A single leucine sat at the heart of this binding site, on a loop between a proline and a glycine, with arginines scattered around it. It belonged to the target, a FeoA domain protein from Actinomycetes, and the binder was an antibody Fv. All structures and binding changes described here were computed, not measured.

Target: MSTTTTEPTPLSLLRRGQRGRVTAVTEERGSQLARRLVDLGLEPGREVLVGRRAPLGDPTTYTVADYCLSLRRREAALVMVEVLA

Starting design: VH: EVQLVESGGGLVQPGGSLRLSCAASGFTFSDYDMNWVRQAPGKGLEWVGEIEDKSDGYTTHYAESVKGRFTISRDDSKNSLYLQMNSLKTEDTAVYYCARDGEYDDDDDDDDTNENPWGQGTTVTVSS VL: DIVMTQTPLSLSVTPGQPASISCKSSQSFANPGEEKLFNWVLQKPGQSPQRLIYEVSNRFSGVPDRFSGSGSGTDFTLKISRVEAEDVGVYYCMQMREKATFGQGTKLEIK

Predicted structure:
């Protein structure tokens, strides 16, 4: 297996089509927001495929397992990932 | 403050071409997807299309009604968005607005503070 | 494409009375976070569109608390508890999944 990036990266900085594996959700904006993000399926070990930003909007769509979810840029910035090769 | 100013509208015959411009200021233009939305006289709003920012490769997406005839482009060094309209039809008559993707959560001071990410519009009339 | 269908298309309301506008989508917005893809936009006479409600139910800054939004799945509602003269204009629901589409608009007038 080729070397992968191990440095944590905010999900908001990944480009469309990239994949990341969640390492943590930060509590910088409060523990309840972090819990809600985890409850949406953004738990450590979960893979996320970066989708498209909504036209006229803020949110980006992400594919997690079998479903899509939409996160605002500020929410995605709280989700730390390892970028997958 | 966010400002978006459209220009280039006018009267054009069916089958003709016209190029609209949108000058942006008050924000880091290269960080945002940009949109065109139009409104025919006495009608509702219709999304025309968008162009993504540089990080997503400037990919464009269009409404079916304009696909193949309209081309969206941008020049980040000039903070400008463009709409090239070819093979114009009378049903393309409308006010054309440029619009930036909005941010809806402003708990953080580094978010966009402009309240309205829509320009004032430029009028295109397609008529014999 | 996702079709957004508003009813009614026109309202004439006595000042102080409530107003209610329905928007139905041709596809469901039931996945987690999909409420972020549904907004309401207001266009006052002679003006460009302006933001009103985001994420189904949240008012943008400066929007009076007499405006409220609700809904899920395919059915969404905008309510004005007591209509005022400044509320005249055309109200659009909008969805932003992949492509943006608007409802037909509901024109609100004071009678």
């Amino acid at each position: 297996m080729s070397t992968t990036t191990t440095e944590p990266t905010p999900l908001s900085l990944l480009r469309r089509g990239q994949r990341g594996r969640v390492t943590a959700v930060t509590e910088e904006r409060g523990s309840q927001l972090a819990r809600r993000l985890v409850d949406l399926g953004l738990e450590p070990g979960r893979e996320v495929l970066v989708g498209r930003r909504a036209p006229l909007g803020d949110p980006t769509t992400y594919t997690v397992a079998d479903y899509c979810l939409s996160l605002r840029r500020r929410e995605a910035a709280l989700v730390m990932v390892e970028v997958l090769a | 403050e966010v400002q978006l100013v459209e220009s280039g509208g006018g009267l054009v015959q069916p089958g003709g071409s016209l190029r609209l411009s949108c000058a942006a200021s008050g924000f880091t233009f290269s960080d945002y997807d940009m949109n065109w939305v139009r409104q025919a006289p006495g009608k509702g709003l219709e999304w025309v299309g968008e162009i993504e920012d540089k990080s997503d490769g400037y990919t464009t997406h269009y409404a079916e009604s304009v696909k193949g005839r309209f081309t969206i482009s941008r020049d980040d060094s000039k903070n400008s968005l463009y709409l090239q309209m070819n093979s114009l039809k009378t049903e393309d008559t409308a006010v054309y607005y440029c619009a930036r993707d909005g941010e809806y959560d402003d708990d953080d001071d580094d978010d966009d503070t402009n309240e309205n990410p829509w320009g004032q519009g430029t009028t295109v009339t397609v008529s014999s | 494409d996702i079709v957004m269908t508003q009813t009614p298309l026109s309202l004439s309301v006595t000042p102080g009375q409530p107003a209610s506008i329905s928007c139905k989508s041709s596809q469901s917005f039931a996945n987690p976070g999909e409420e972020k893809l549904f907004n309401w936009v207001l266009q006052k006479p002679g003006q460009s569109p302006q933001r009103l409600i985001y994420e189904v139910s949240n008012r943008f800054s400066g929007v009076p608390d007499r405006f409220s939004g609700s809904g899920s799945g395919t059915d969404f509602t905008l309510k004005i508890s007591r209509v005022e003269a400044e509320d005249v204009g055309v109200y659009y629901c909008m969805q932003m999944r992949e492509k943006a589409t608007f409802g037909q608009g509901t024109k609100l007038e004071i009678k």

Binder residues carry H: or L: for the heavy or light chain, and target residues have no prefix. Numbering is sequential along each chain. Each step mutated the best design so far, the incumbent.

## Step 1: H:Asn35

The first mutation was H:asparagine 35 to phenylalanine, in CDR-H1, where the asparagine rested against Leu56. One would expect this variant to bind far more weakly than the start, which remained the incumbent. No reliable binding arrangement emerged, so the cause was uncertain, but a bulky ring probably left too little room for Leu56.

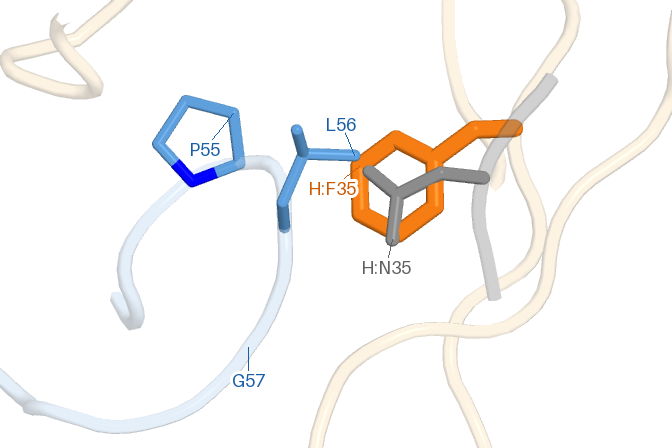
H:asparagine 35 to phenylalanine, with the old side chain gray, the new one orange, and target residues Pro55, Leu56 and Gly57 blue. Dashes in these pictures mark polar contacts in a single prediction; a bond that most other predictions lack is treated as absent in the text.

## Step 2: H:Gly57

In CDR-H2, H:glycine 57 to leucine added a side chain where there had been no consistent target contact. The mutant was predicted to bind much as the incumbent did, and was not kept. The leucine reached Arg15 while H:Tyr104 slipped off the target's Gly57, perhaps an even trade.

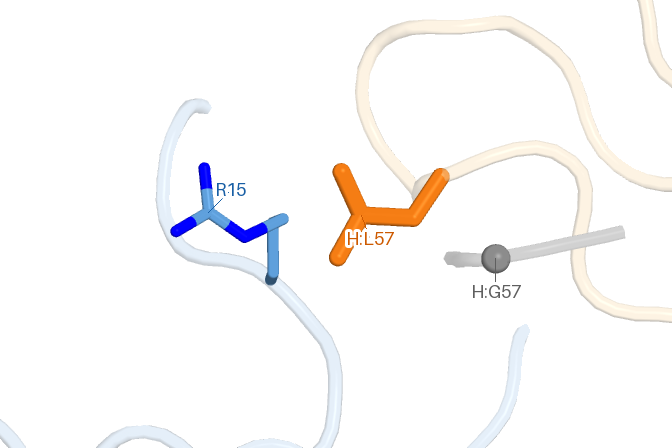
H:glycine 57 to leucine, shown with Arg15.

## Step 3: H:Asp101

H:aspartate 101 to asparagine altered a CDR-H3 residue that lay against Leu56 and Gly57 and hydrogen-bonded to the Leu56 backbone. The computed effect on binding was favorable, and the variant became the incumbent.

The asparagine bonded to the backbones of Ala54, Leu56 and Gly57. An amide can donate hydrogen bonds to carbonyls, which a charged carboxylate cannot, and that likely suited this loop.

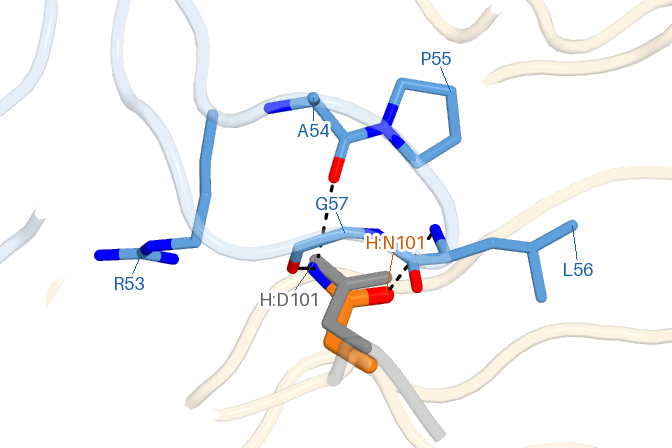
H:aspartate 101 to asparagine, beside the target stretch from Arg53 to Gly57.

## Step 4: H:Gly102 and L:Gly33

This step paired H:glycine 102 to aspartate, in CDR-H3, with L:glycine 33 to histidine, in CDR-L1. The first glycine shared backbone hydrogen bonds with Leu56 and Gly57, and the second grazed Ser70. One would expect this variant to bind more tightly than the incumbent, and both mutations were carried forward.

The aspartate kept the backbone bonds and settled against Gly57, while the histidine reached Leu40 and Leu69. Nearby, H:Tyr104 and L:Leu37 gained contact with Pro59, and L:Lys36 lost some packing. Filling empty space plausibly helped, though neither mutation could be credited alone.

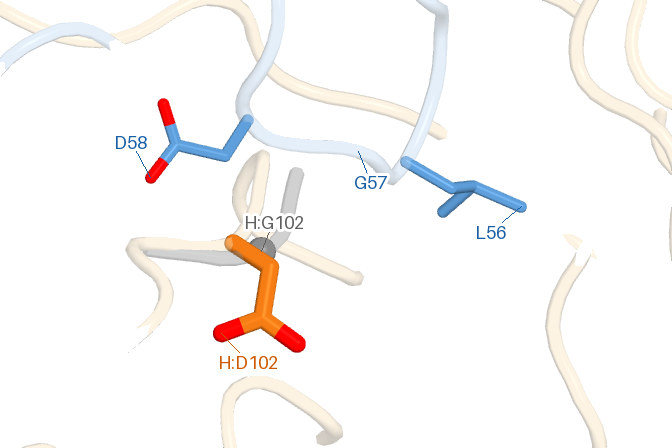
H:glycine 102 to aspartate, with Leu56, Gly57 and Asp58.

## Step 5: L:Glu98

L:glutamate 98 to aspartate shortened a CDR-L3 residue whose backbone hydrogen-bonded to Arg52. The mutant was expected to bind about as avidly as the incumbent, which stayed. The aspartate kept that bond and added a salt bridge to Arg52, which may only have repaid the cost of stripping water from both charges.

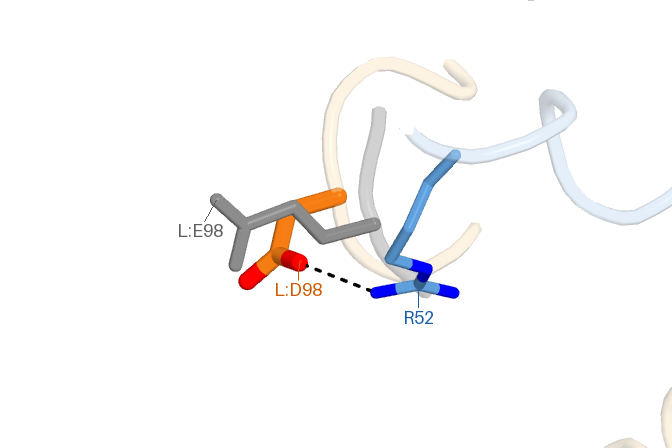
L:glutamate 98 to aspartate, next to Arg52.

## Step 6: H:Asp102

Next came H:aspartate 102 to threonine. The aspartate had leaned on Gly57 and made backbone bonds with both it and Leu56. The predicted effect on binding was unfavorable, so the aspartate stayed.

Threonine lost the Gly57 packing, and its backbone paired with Leu56 and Asp58. Elsewhere, H:Asp105 lost its salt bridge to Arg74 as H:Glu103 gained one to Arg73. A side chain branched so near the backbone may have nudged CDR-H3 out of position.

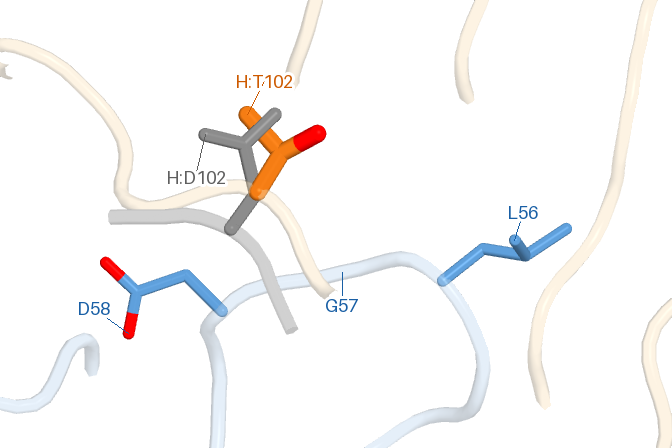
H:aspartate 102 to threonine, with Leu56, Gly57 and Asp58.

## Step 7: H:Ser55

H:serine 55 to leucine replaced a CDR-H2 residue that hydrogen-bonded to Arg53. One would expect tighter binding from this variant, and it took over as the incumbent.

The leucine gave up that bond and nestled against Leu13 and Arg15, while H:Asp106 gained a salt bridge to Arg74. Arginine has a hydrocarbon stem beneath its charged tip, so Arg15 and Leu13 probably offered a greasy patch to a side chain long enough to reach it.

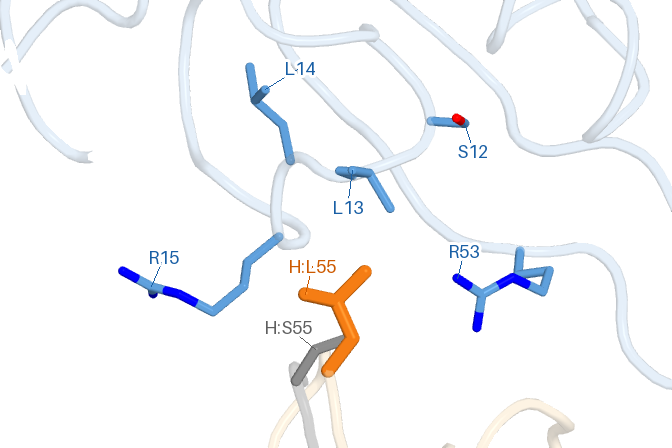
H:serine 55 to leucine, with Ser12, Leu13, Leu14, Arg15 and Arg53.

## Step 8: H:Tyr104 and L:Tyr54

H:tyrosine 104 to aspartate, in CDR-H3, came with L:tyrosine 54 to arginine, in the framework. H:Tyr104 had covered Gly57, Asp58, Pro59 and Arg72, with a backbone bond to Asp58, whereas L:Tyr54 only brushed Arg72. The mutant was predicted to bind less avidly than the incumbent, and was dropped.

The aspartate formed a salt bridge with Arg72 but let go of the stretch from Gly57 to Pro59, and the new arginine put positive charge beside Arg72. Lost packing, repulsion or both could have been responsible.

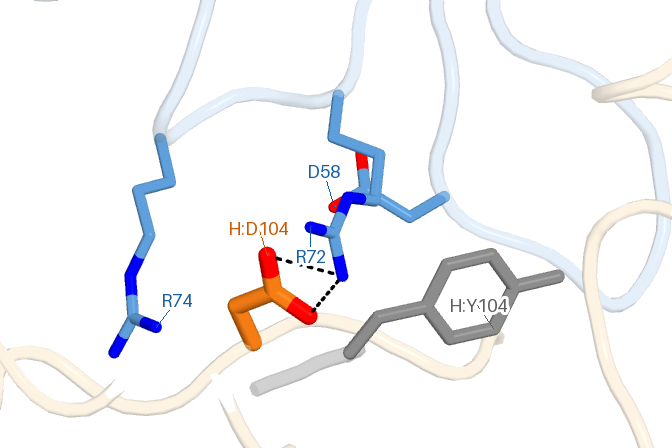
H:tyrosine 104 to aspartate, with Asp58, Arg72 and Arg74, and the old binder overlaid on the new pose.

## Step 9: H:Asp33 and H:Asp56

Two acids became amides: H:aspartate 33 to asparagine in CDR-H1, and H:aspartate 56 to asparagine in CDR-H2. Both had formed salt bridges with Arg53, and H:Asp56 also bonded to the Arg16 backbone. The computed call on binding was favorable, making this the new incumbent.

H:Asn33 only skimmed Arg53, and H:Asp53 lost its bridge to that arginine too. H:Asn56, however, lay against Arg15 and hydrogen-bonded with Arg16, and L:Lys36 gained a bond to the Ser70 backbone. The clustered acids may have cost more in mutual repulsion and burial than their bridges returned, although the two mutations were never separated.

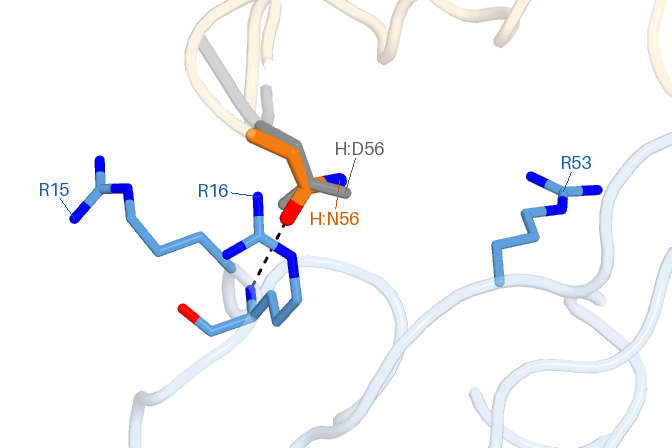
H:aspartate 56 to asparagine, with Arg15, Arg16 and Arg53.

## Step 10: H:Asp31

H:aspartate 31 to serine changed a CDR-H1 residue that held Arg73 through a backbone hydrogen bond. One would expect this variant to bind about as tightly as the incumbent, which was retained. Serine made the same bond, suggesting that the side chain mattered little.

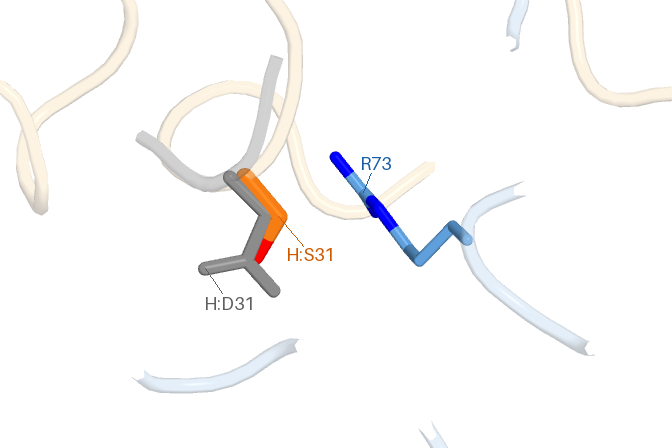
H:aspartate 31 to serine, beside Arg73.

## Step 11: L:Glu98 in a new background

L:glutamate 98 to aspartate returned on the updated incumbent, where the glutamate's backbone still bonded to Arg52. The mutant was predicted to bind much like the incumbent, and was set aside. The salt bridge to Arg52 reappeared, again without evident benefit, while at Arg74, H:Asp105 gained packing and H:Asp107 lost a bridge.

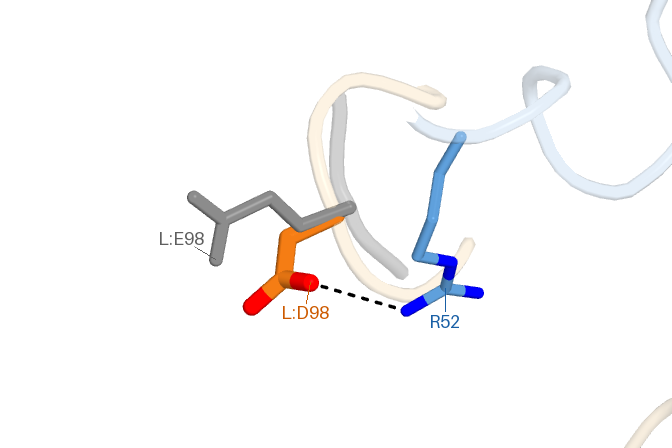
L:glutamate 98 to aspartate, shown with Arg52.

## Step 12: H:Tyr104 and H:Asp105

In CDR-H3, H:tyrosine 104 to isoleucine accompanied H:aspartate 105 to asparagine. The tyrosine had spanned Gly57, Asp58, Pro59 and Arg72, and the aspartate had paired with the charge of Arg74. The predicted effect on binding was neutral, and the incumbent stood.

Isoleucine still touched Asp58 and Arg72 and kept the backbone bond to Asp58, while asparagine met Arg74 with a hydrogen bond and packing. Set beside step 8, this hinted that a nonpolar side chain could serve at H:104 without being aromatic.

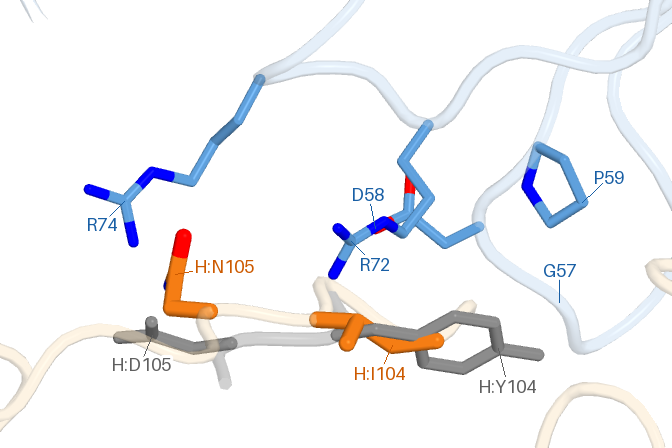
H:tyrosine 104 to isoleucine and H:aspartate 105 to asparagine, with Gly57, Asp58, Pro59, Arg72 and Arg74.

## Step 13: L:His33 and L:Glu98

L:histidine 33 to asparagine was combined with L:glutamate 98 to aspartate. The histidine had touched Leu40, Leu69 and Ser70 and bonded to the Ser70 backbone, and the glutamate's backbone had held Arg52. One would expect about equally tight binding, so neither mutation was kept.

Asparagine lost Leu40 but retained Leu69 and a hydrogen bond with Ser70, and the aspartate bridged to Arg52. Contact with Leu69 and Ser70 may have been enough.

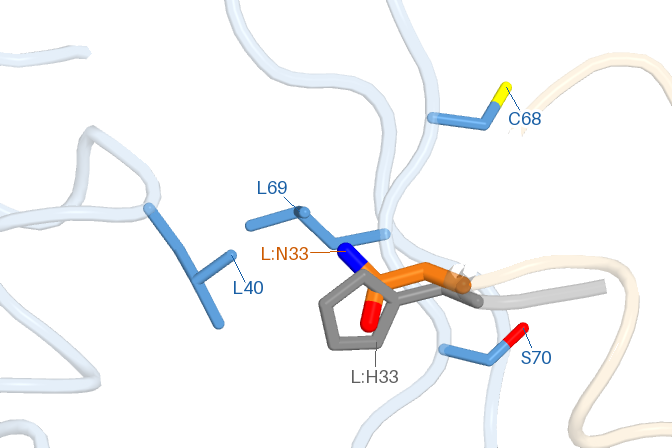
L:histidine 33 to asparagine, with Leu40, Cys68, Leu69 and Ser70.

## Step 14: H:Tyr32

H:tyrosine 32 to phenylalanine removed a hydroxyl from a CDR-H1 residue in glancing contact with Arg73. The mutant was expected to bind about as avidly as the incumbent, and was not adopted. Phenylalanine was just as peripheral, so the hydroxyl apparently contributed little.

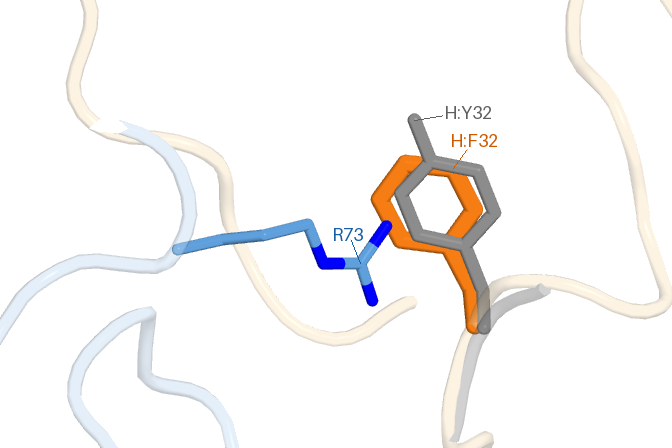
H:tyrosine 32 to phenylalanine, near Arg73.

## Step 15: H:Leu55 and L:Glu98

H:leucine 55 to arginine was paired with L:glutamate 98 to aspartate. The leucine had rested on Leu13 and Arg15, and the glutamate had its backbone bond to Arg52. The computed call on binding was neutral, leaving the incumbent in place.

Arginine covered the same two residues and bonded to the Leu13 backbone, while the aspartate again bridged to Arg52. The arginine's long stem probably stood in for leucine.

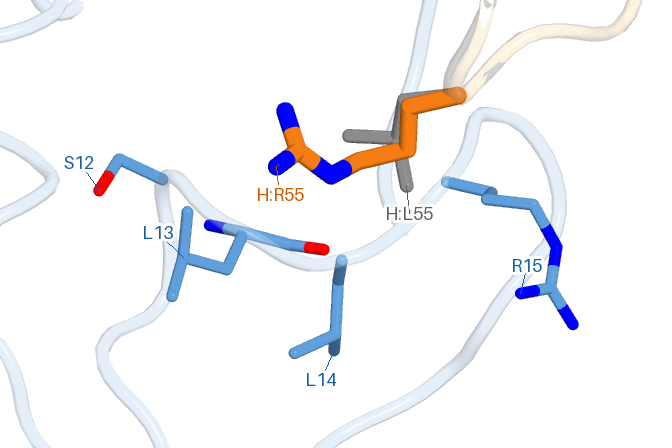
H:leucine 55 to arginine, with Ser12, Leu13, Leu14 and Arg15.

## What the predictions favored

The best design was the incumbent from step 9, predicted to bind far better than the start, with a confidently modelled interface. It differed from the start by H:Asn33, H:Leu55, H:Asn56, H:Asn101, H:Asp102 and L:His33.

Final design: VH: EVQLVESGGGLVQPGGSLRLSCAASGFTFSDYNMNWVRQAPGKGLEWVGEIEDKLNGYTTHYAESVKGRFTISRDDSKNSLYLQMNSLKTEDTAVYYCARNDEYDDDDDDDDTNENPWGQGTTVTVSS VL: DIVMTQTPLSLSVTPGQPASISCKSSQSFANPHEEKLFNWVLQKPGQSPQRLIYEVSNRFSGVPDRFSGSGSGTDFTLKISRVEAEDVGVYYCMQMREKATFGQGTKLEIK

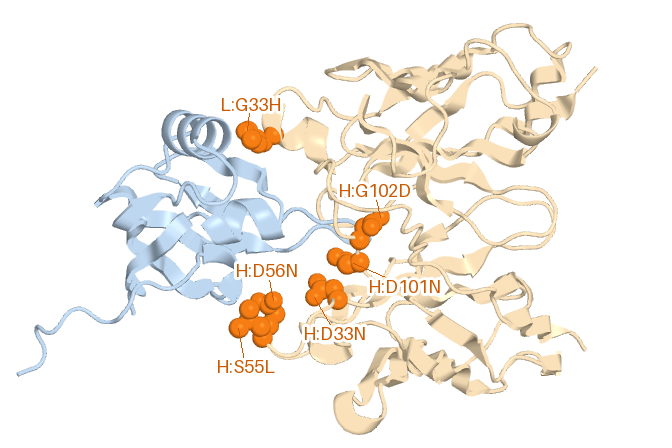
The final complex, with the target pale blue, the binder pale orange and side chains that differ from the start as orange spheres.

The predictions favored a binder built around the Leu56 loop. H:Val37, H:Trp47, L:Met94 and L:Phe102 gave that leucine a nonpolar pocket, completed by the small H:Asn35. The loop's backbone was best served by an amide at H:101, the clearest single lesson in hydrogen bonding, and by aspartate rather than threonine at H:102.

Around that core, the favored designs had a side chain at H:55 long enough to cover Leu13 and Arg15, a polar residue at L:33 reaching Leu69 and Ser70, and nonpolar bulk at H:104. Acids at H:50, H:52, H:105 to H:107 and L:55 met the surrounding arginines, but more salt bridges did not reliably improve predicted binding, and amides were preferred at H:33 and H:56 taken together. The things to avoid were a large ring at H:35, acids crowded around Arg53, and the combination of an acid at H:104 with a positive charge beside Arg72.